Target, a PqqD family protein from Sphingomonadaceae (residues unprefixed): MTNKFQRADGVFDAPLYEATVLLSVETSRYHELNDVGARVWALLDVPKSSDELVAILAAEFEVTPEDCRADIDMFLASLRHRKLIREL

Starting antibody Fv (chains H: and L:, each numbered sequentially): VH: QVQLQQSGAEVKKPGESLKISCEASGYNFPLYFLGWVRQMPGKGLEWMGIILPLASATRYSPPFQGQVTITADRSITTAYLEWSSLKASDTAMYYCARVGDYEPGYGFDPWGQGTLVTVSS VL: DIQMTQSPDSLAVSLGERATINCESSQTLFDSLDNGNFLAWYQQKPGQPPKLLISWASNRASGVPDRFSGSGSGTSFTLTISSLQAEDVAVYYCQQNYELPSTFGQGTRLEIK

The two are predicted to dock like this:
């Protein structure tokens, strides 16, 4: 069972107004990211597991891994559904 | 005001190359998908493909994959549709159109005025 | 690929009467994460490019008269013109943007009876 994620091919990021947006040429869709989502996306410039993302973000936001894991996993599931990331 | 201005009508012979243009104004050209739509005489609308000018990333409908090339030049906010070797069956009206608002599920708005391409001997 | 089928192929409606155009997709166009249907309607008058009428199955585009409305969800969608005007003579197209390649319906020709 793979446990690392990477950015999907054909997905690009750009600043738009006060947010970061993802633009998928595979779907012709836009996906706005909040501050946490933008940070997760930045960290996926290299494949990372959910555990790795939780560890980094928990430290950055000064919260416990338990407090942020559900949000990060839900966010990753959303990105997979939108075909913005893929599981290795 | 968002506008798409297409190049003028073309009359060509089979085997000739052609590149038609769609000049965009009034919006942030690199960040909007731009599509091309074919309408053969008396027929409906056919989605040909799209480009994201930010990265020159393209996606084609299968019948058009390998038959045309979609490009963009961000410095002059212009998209192009190109044939390396035209066929009589390429005779049609060709529209460019901006894909969507930034909100999901959007269609084409606005459309260019169209470029009529006639290919005959 | 998603097939889009419009009905009828043509219709004639008296001025001031209701016109109804249907569009069926071979797959659902509803996305639960976006909570919306990826369907648009266009009007194309003779000699003109298409014009966006409806986005998200039911949202009127800017400048589109109130007599135009869209409804439906999933695989079945309807464009309604509540009181037909002479300037509404056109071909109407539905389009799905749920997945690529995007596809249009075959078009419905609307005439004044």
């Amino acid at each position: 069972m793979t446990n690392k994620f990477q950015r999907a091919d054909g997905v690009f990021d750009a600043p738009l107004y006060e947010a970061t947006v993802l633009l998928s040429v595979e779907t012709s869709r836009y996906h706005e990211l909040n501050d946490v989502g933008a940070r997760v996306w930045a960290l996926l410039d290299v494949p990372k597991s959910s555990d790795e993302l939780v560890a980094i973000l928990a430290a950055e936001f000064e919260v416990t891994p338990e407090d942020c894991r559900a949000d990060i996993d839900m966010f990753l599931a959303s990105l997979r559904h939108r075909k913005l990331i893929r599981e290795l | 005001q968002v506008q798409l201005q297409q190049s003028g009508a073309e009359v060509k012979k089979p085997g000739e190359s052609l590149k038609i243009s769609c000049e965009a104004s009034g919006y942030n050209f690199p960040l909007y998908f731009l599509g091309w739509v074919r309408q053969m005489p008396g027929k409906g609308l056919e989605w040909m493909g799209i480009i994201l000018p930010l990265a020159s990333a393209t996606r084609y409908s299968p019948p058009f994959q390998g038959q045309v090339t979609i490009t963009a030049d961000r410095s002059i906010t212009t998209a192009y549709l190109e044939w390396s070797s035209l066929k009589a069956s390429d005779t049609a009206m060709y529209y460019c159109a901006r894909v969507g608002d930034y909100e999901p599920g959007y269609g084409f708005d606005p459309w260019g005025q169209g470029t009529l391409v006639t290919v005959s001997s | 690929d998603i097939q889009m089928t419009q009905s009828p192929d043509s219709l004639a409606v008296s001025l001031g009467e209701r016109a109804t155009i249907n569009c069926e997709s071979s797959q659902t166009l509803f996305d639960s994460l976006d909570n919306g249907n990826f369907l648009a309607w266009y009007q194309q008058k003779p000699g003109q490019p298409p014009k966006l009428l409806i986005s998200w199955a039911s949202n009127r585009a800017s400048g589109v008269p109130d007599r135009f409305s869209g409804s439906g969800s999933g695989t079945s969608f309807t464009l309604t013109i509540s009181s037909l005007q002479a300037e509404d003579v056109a071909v109407y197209y539905c389009q799905q943007n749920y997945e690529l390649p995007s596809t249009f319906g075959q078009g419905t020709r609307l005439e004044i009876k």

All structures and binding outcomes here are predicted by computation, not measured.

## Step 1: CDR-H1

Following H:F33H, how does the binder compare with the parent sequence?

Result: It is predicted to bind far worse. H:Phe33 lies against the target's Leu23, Ser24, Val25, Ser28 and Tyr30, and with histidine no reliable complex emerges. A more polar ring probably suits this patch poorly.

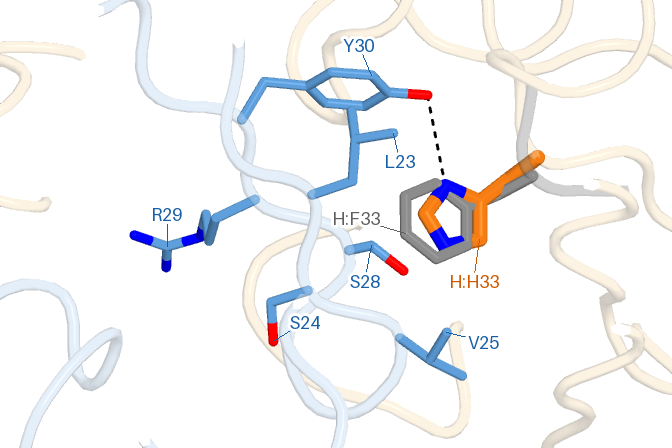
H:F33H, with the old side chain gray, the new one orange, and target residues including Leu23, Val25 and Tyr30 blue. In every panel, a dashed line is a polar contact in that particular model; a bond that most other predictions lack is treated as absent in the text.

## Step 2: CDR-H2

Is H:L54I+H:R59Y affinity-enhancing, affinity-reducing or affinity-neutral?

Result: Affinity-reducing, as modelled. Either residue at H:54 only grazes the target, while H:Tyr59 gives up arginine's salt bridge to Glu26 and finds no lasting partner. That loss is a plausible cause, though neither substitution is tested alone.

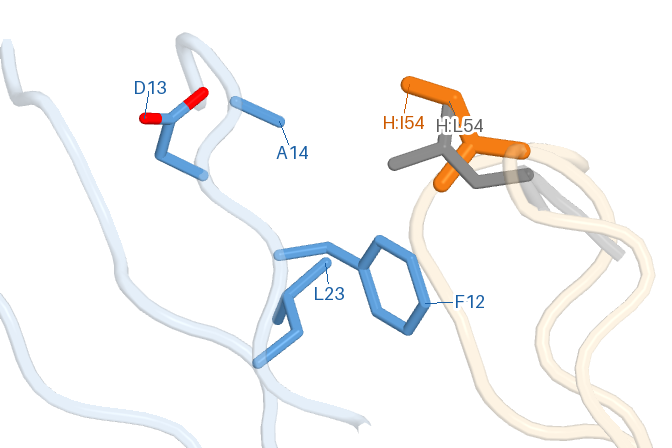
H:L54I beside target Phe12, Asp13, Ala14 and Leu23.

## Step 3: CDR-L1

Does L:D34R tend to improve or spoil binding?

Result: It tends to spoil predicted binding. L:Asp34 forms salt bridges with the target's Arg29 and Arg82. Arginine puts a positive charge beside both, and the repulsion likely outweighs its new hydrogen bond to the Tyr30 backbone.

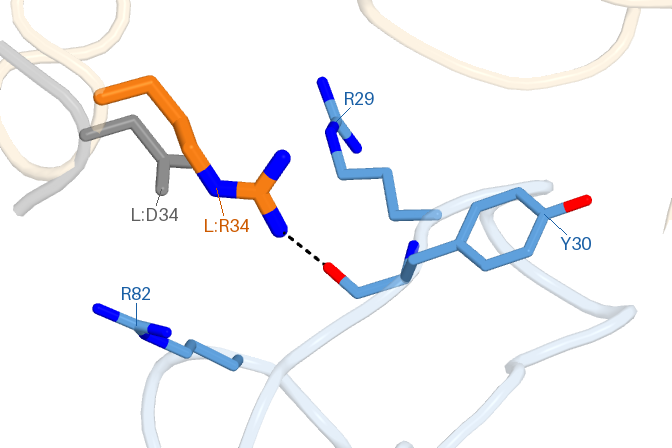
L:D34R with target Arg29, Tyr30 and Arg82.

## Step 4: CDR-H3

With H:Y102H, is binding tightened or loosened?

Result: Tightened, by the look of the prediction, and this becomes the parent sequence. The smaller ring keeps Leu16 and Tyr30 but releases Tyr17. The backbone hydrogen bond to Tyr30 from H:Leu31 gives way to one from H:Val99, and Arg29 gains packing from H:Phe33 while losing its salt bridge with L:Asp31. The benefit may lie in this resettling.

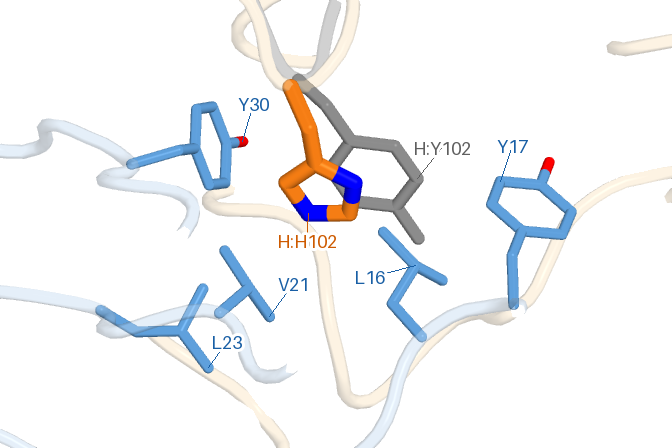
H:Y102H near target Leu16, Tyr17 and Tyr30.

## Step 5: CDR-L1 and CDR-L3

Is L:F38L+L:L100S an improvement over the parent sequence?

Result: No, it is predicted to be on par, so the parent stays. L:Leu38 largely loses the ring's contact with Arg29. L:Ser100 trades some packing on the Glu26–Ser28 stretch for a hydrogen bond to Ser28, and L:Asp31 regains its salt bridge. Gains and losses may cancel.

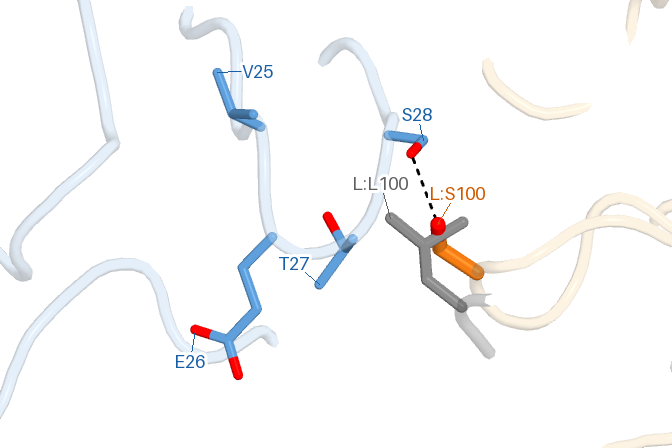
L:L100S beside target Val25 through Ser28.

## Step 6: CDR-L3

Following L:Y98A, how does binding compare with the parent's?

Result: It is computed to be comparable, and the substitution is not kept. L:98 hydrogen-bonds to Arg29 through its own backbone, which alanine does too, so the ring appears dispensable.

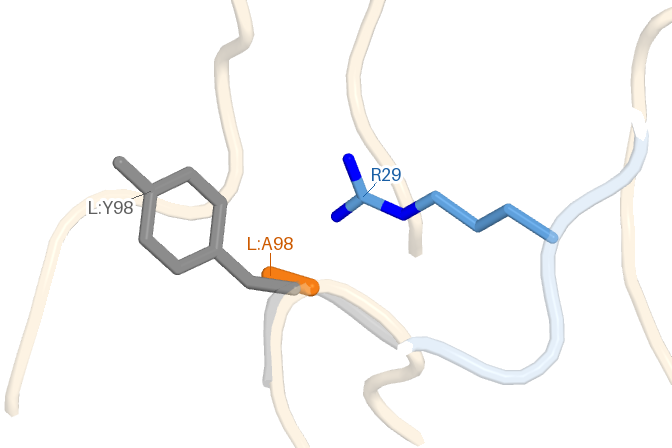
L:Y98A next to target Arg29.

## Step 7: CDR-H1 and CDR-H2

How would you categorise H:F33L+H:L54G: enhancing, reducing or neutral for affinity?

Result: Strongly affinity-reducing in the prediction. No trustworthy placement is found, so contacts cannot explain it. Leucine shrinks a central side chain and glycine may loosen CDR-H2, but their shares cannot be separated.

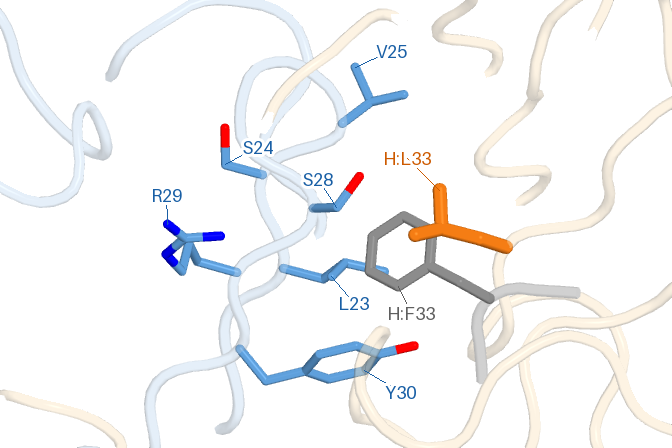
H:F33L among target Leu23, Val25, Ser28 and Tyr30.

## Step 8: CDR-H3 and CDR-L3

Would H:D101M+L:L100N tend to improve binding or spoil it?

Result: It tends to improve modelled binding, and both substitutions are carried forward. H:Met101 rests on Tyr30, which aspartate hardly reached. L:Asn100 still touches Glu26 and Thr27, and its amide adds hydrogen bonds that leucine cannot make, to Ser28 and the backbone of Val25 and Glu26. H:Tyr106 also settles onto Arg29 and Tyr30 as H:His102 leaves Leu16 and Tyr30. Either substitution, or both, could be responsible.

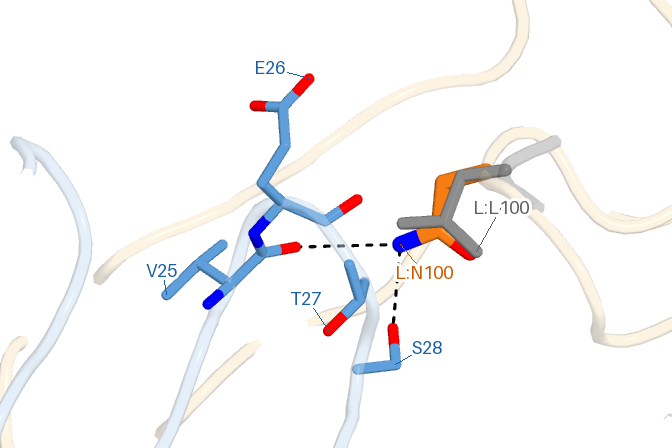
L:L100N with target Val25, Glu26, Thr27 and Ser28.

## Step 9: CDR-H1

Does H:F33L alone tighten or loosen binding?

Result: Seemingly neither, according to the model, and the parent keeps phenylalanine. Leucine loses Leu23, Ser24 and Arg29 but holds Val25, Ser28 and Tyr30, while H:Ile50 reaches Val25. A smaller hydrophobic residue appears adequate in this parent.

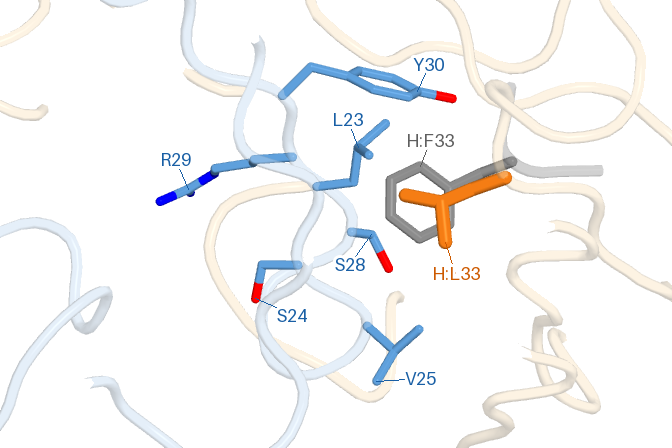
H:F33L facing target Val25, Ser28 and Tyr30.

## Step 10: CDR-H1 and CDR-L1

Does H:F33W+L:L33F improve on the parent sequence?

Result: No, it is a predicted step backward. H:Trp33 loses Val25, and L:Phe33 shifts along the target helix, gaining Ala77 but leaving Arg82. L:Asn100 also loses its hold on Thr27 and the Glu26 backbone. The added bulk may displace neighbouring contacts.

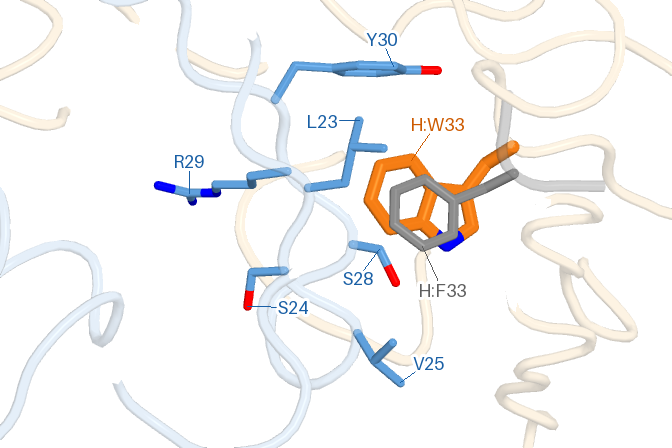
H:F33W against target Leu23, Val25, Arg29 and Tyr30.

## Step 11: CDR-H3 and CDR-L1

After H:M101Y+L:F38D, how does the binder compare with its parent?

Result: It is expected to bind comparably, and the parent stands. H:Tyr101 spreads over Leu16, Tyr17, Val21 and Tyr30 and hydrogen-bonds to Glu32, while L:Asp38 forms a salt bridge with Arg29. However, H:Tyr106 lets go of Arg29 and the Tyr30 backbone, perhaps offsetting those gains.

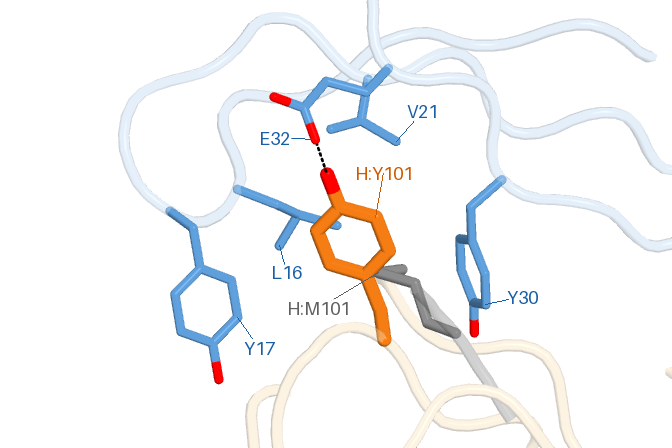
H:M101Y near target Leu16, Tyr17, Tyr30 and Glu32.

## Step 12: CDR-H1 and CDR-H3

Is H:F33N+H:Y106K affinity-enhancing, affinity-reducing or neutral?

Result: Sharply affinity-reducing, by prediction. The model finds no dependable binding arrangement. Both aromatic rings contacted Arg29 and Tyr30, so lost packing is a likely cause, and lysine may also repel Arg29.

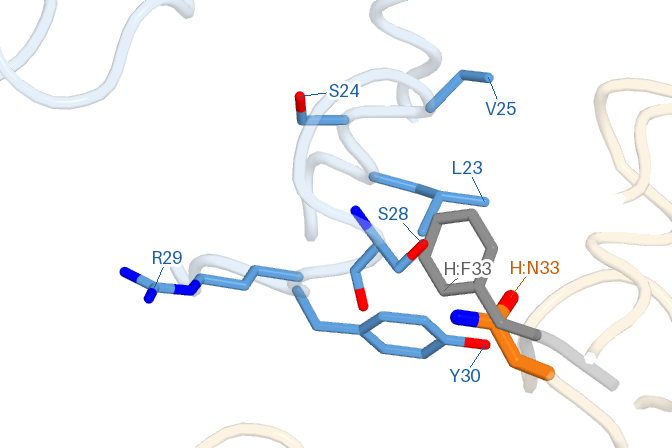
H:F33N with target Leu23, Val25, Arg29 and Tyr30.

## Step 13: CDR-H3 and CDR-L3

Does H:D109N+L:N97M tend to help or harm binding?

Result: It tends to help predicted binding, and both substitutions join the parent sequence. H:109 makes no persistent target contact before or after, and L:Met97 only brushes Arg29, where asparagine made a backbone hydrogen bond. These contacts do not explain the gain. It may be indirect, since H:Val99 now leans on Tyr30 and H:His102 hydrogen-bonds to Glu32.

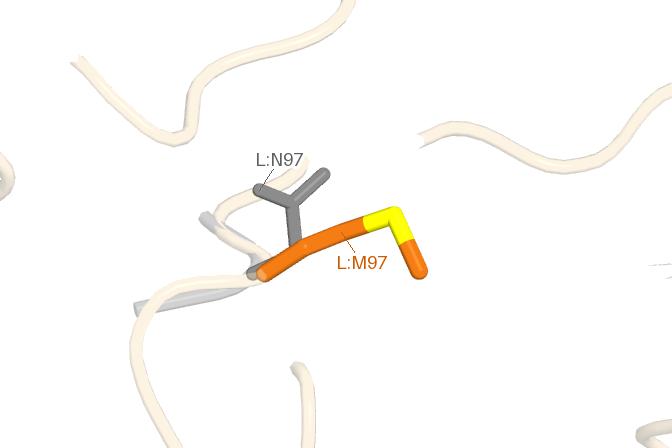
L:N97M, with no target residue near enough to draw.

## Step 14: CDR-H3 and CDR-L3

With H:V99S+L:N100Y, is binding tightened or loosened?

Result: Greatly loosened, judging by the model. H:Ser99 loses valine's packing and backbone hydrogen bond with Tyr30. L:Tyr100 merely skims Glu26, forfeiting asparagine's hydrogen bonds, and H:His102 parts from Glu32. Disruption at either site could account for the drop.

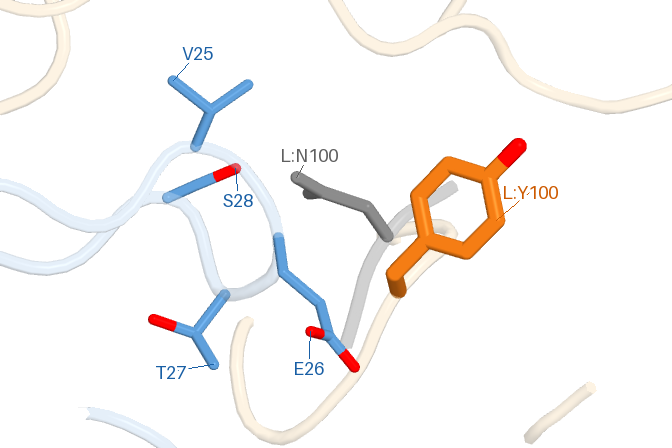
L:N100Y beside target Val25 through Ser28.

## Step 15: CDR-H1 and CDR-L2

Is H:F33L+L:N59T an improvement over the parent?

Result: No, predicted binding falls back. L:59 has no stable target contact either way. H:Leu33 now holds only Val25 and Ser28, and both it and H:Val99 lose Tyr30. That loss may explain the contrast with step 9, although the parent and the accompanying substitution also differ.

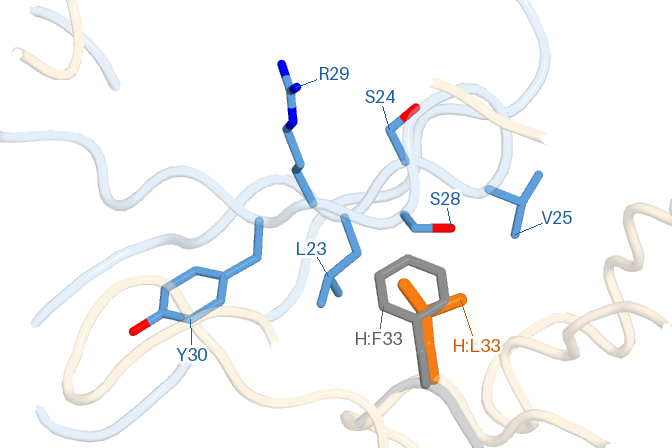
H:F33L near target Val25, Ser28, Arg29 and Tyr30.

## Step 16: CDR-L3

Following L:S102Y, how does the binder compare with the parent sequence?

Result: It is predicted to bind worse. Serine has no regular target contact, whereas tyrosine meets Ser28 and hydrogen-bonds to the Thr27 and Ser28 backbone. L:Asn100 loses Thr27, which suggests crowding, but the contacts alone do not explain the decline.

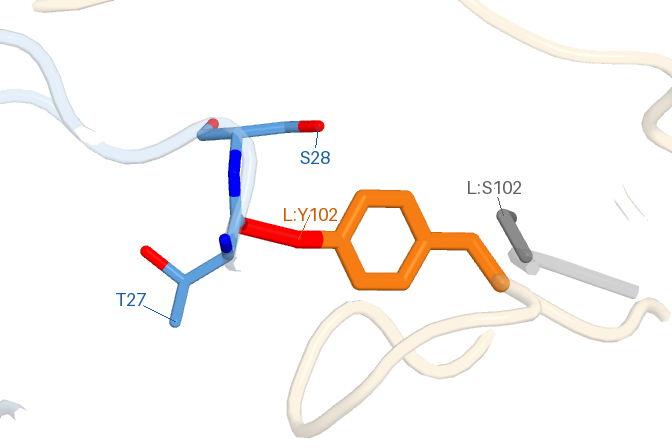
L:S102Y with target Thr27 and Ser28.

## Step 17: CDR-H1 and CDR-L3

Which describes H:F33L+L:N100Q: affinity-enhancing, affinity-reducing or affinity-neutral?

Result: Strongly affinity-reducing, as computed. H:Leu33 loses Leu23, Ser24 and Arg29. The longer L:Gln100 keeps asparagine's hydrogen bonds but rests on Glu26 instead of Thr27, and H:His102 loses Glu32. These modest changes do not fully account for so large a fall.

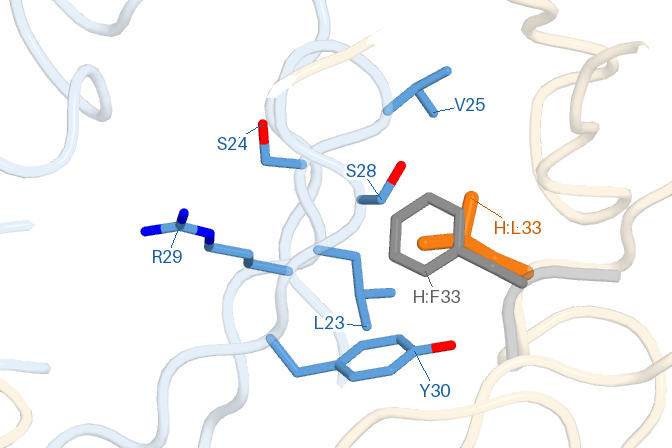
H:F33L among target Leu23, Ser24, Arg29 and Tyr30.

## What this target wants

The best design comes from step 13 and carries H:D101M+H:Y102H+H:D109N+L:N97M+L:L100N. It is predicted to bind far better than the start, with a confidently modelled interface.

Final sequence: VH: QVQLQQSGAEVKKPGESLKISCEASGYNFPLYFLGWVRQMPGKGLEWMGIILPLASATRYSPPFQGQVTITADRSITTAYLEWSSLKASDTAMYYCARVGMHEPGYGFNPWGQGTLVTVSS VL: DIQMTQSPDSLAVSLGERATINCESSQTLFDSLDNGNFLAWYQQKPGQPPKLLISWASNRASGVPDRFSGSGSGTSFTLTISSLQAEDVAVYYCQQMYENPSTFGQGTRLEIK

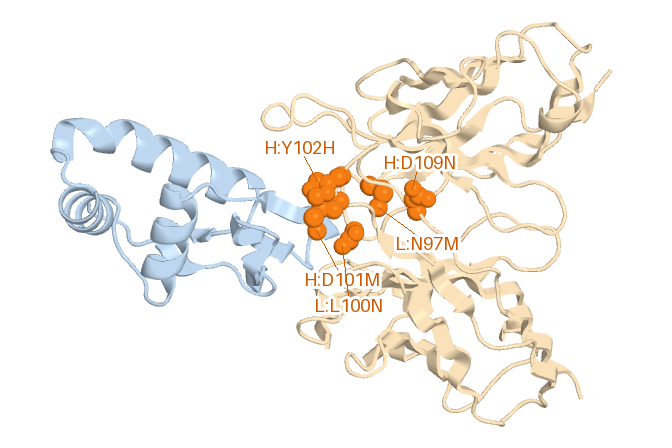
The final complex, with the target pale blue, the binder pale orange and the side chains that differ from the start as orange spheres.

The predictions favor a binder built around the target's Leu23–Tyr30 stretch. Phenylalanine at H:33 covers it most broadly, while H:Val99, H:Met101 and H:Tyr106 gather around Tyr30 and hydrophobic CDR-H2 residues cover Phe12 and Val25. Histidine is preferred to tyrosine at H:102, the only gain traced to a single substitution.

On the light chain, they favor an acidic L:34 near Arg82. The best design also has a short amide at L:100 that bonds to the target's loop backbone, though this arrived together with H:Met101. H:Asn109 and L:Met97 are likewise supported only as a pair, and L:98 seems to need only its backbone.

The predictions argue against polar residues at H:33, positive charge at L:34 and a bulky ring at L:102. Leucine at H:33 is tolerated alone in one parent but fares poorly in every pairing. Paired substitutions also advise caution about enlarging H:Phe33 or L:Asn100 and replacing H:Arg59, H:Val99 or H:Tyr106.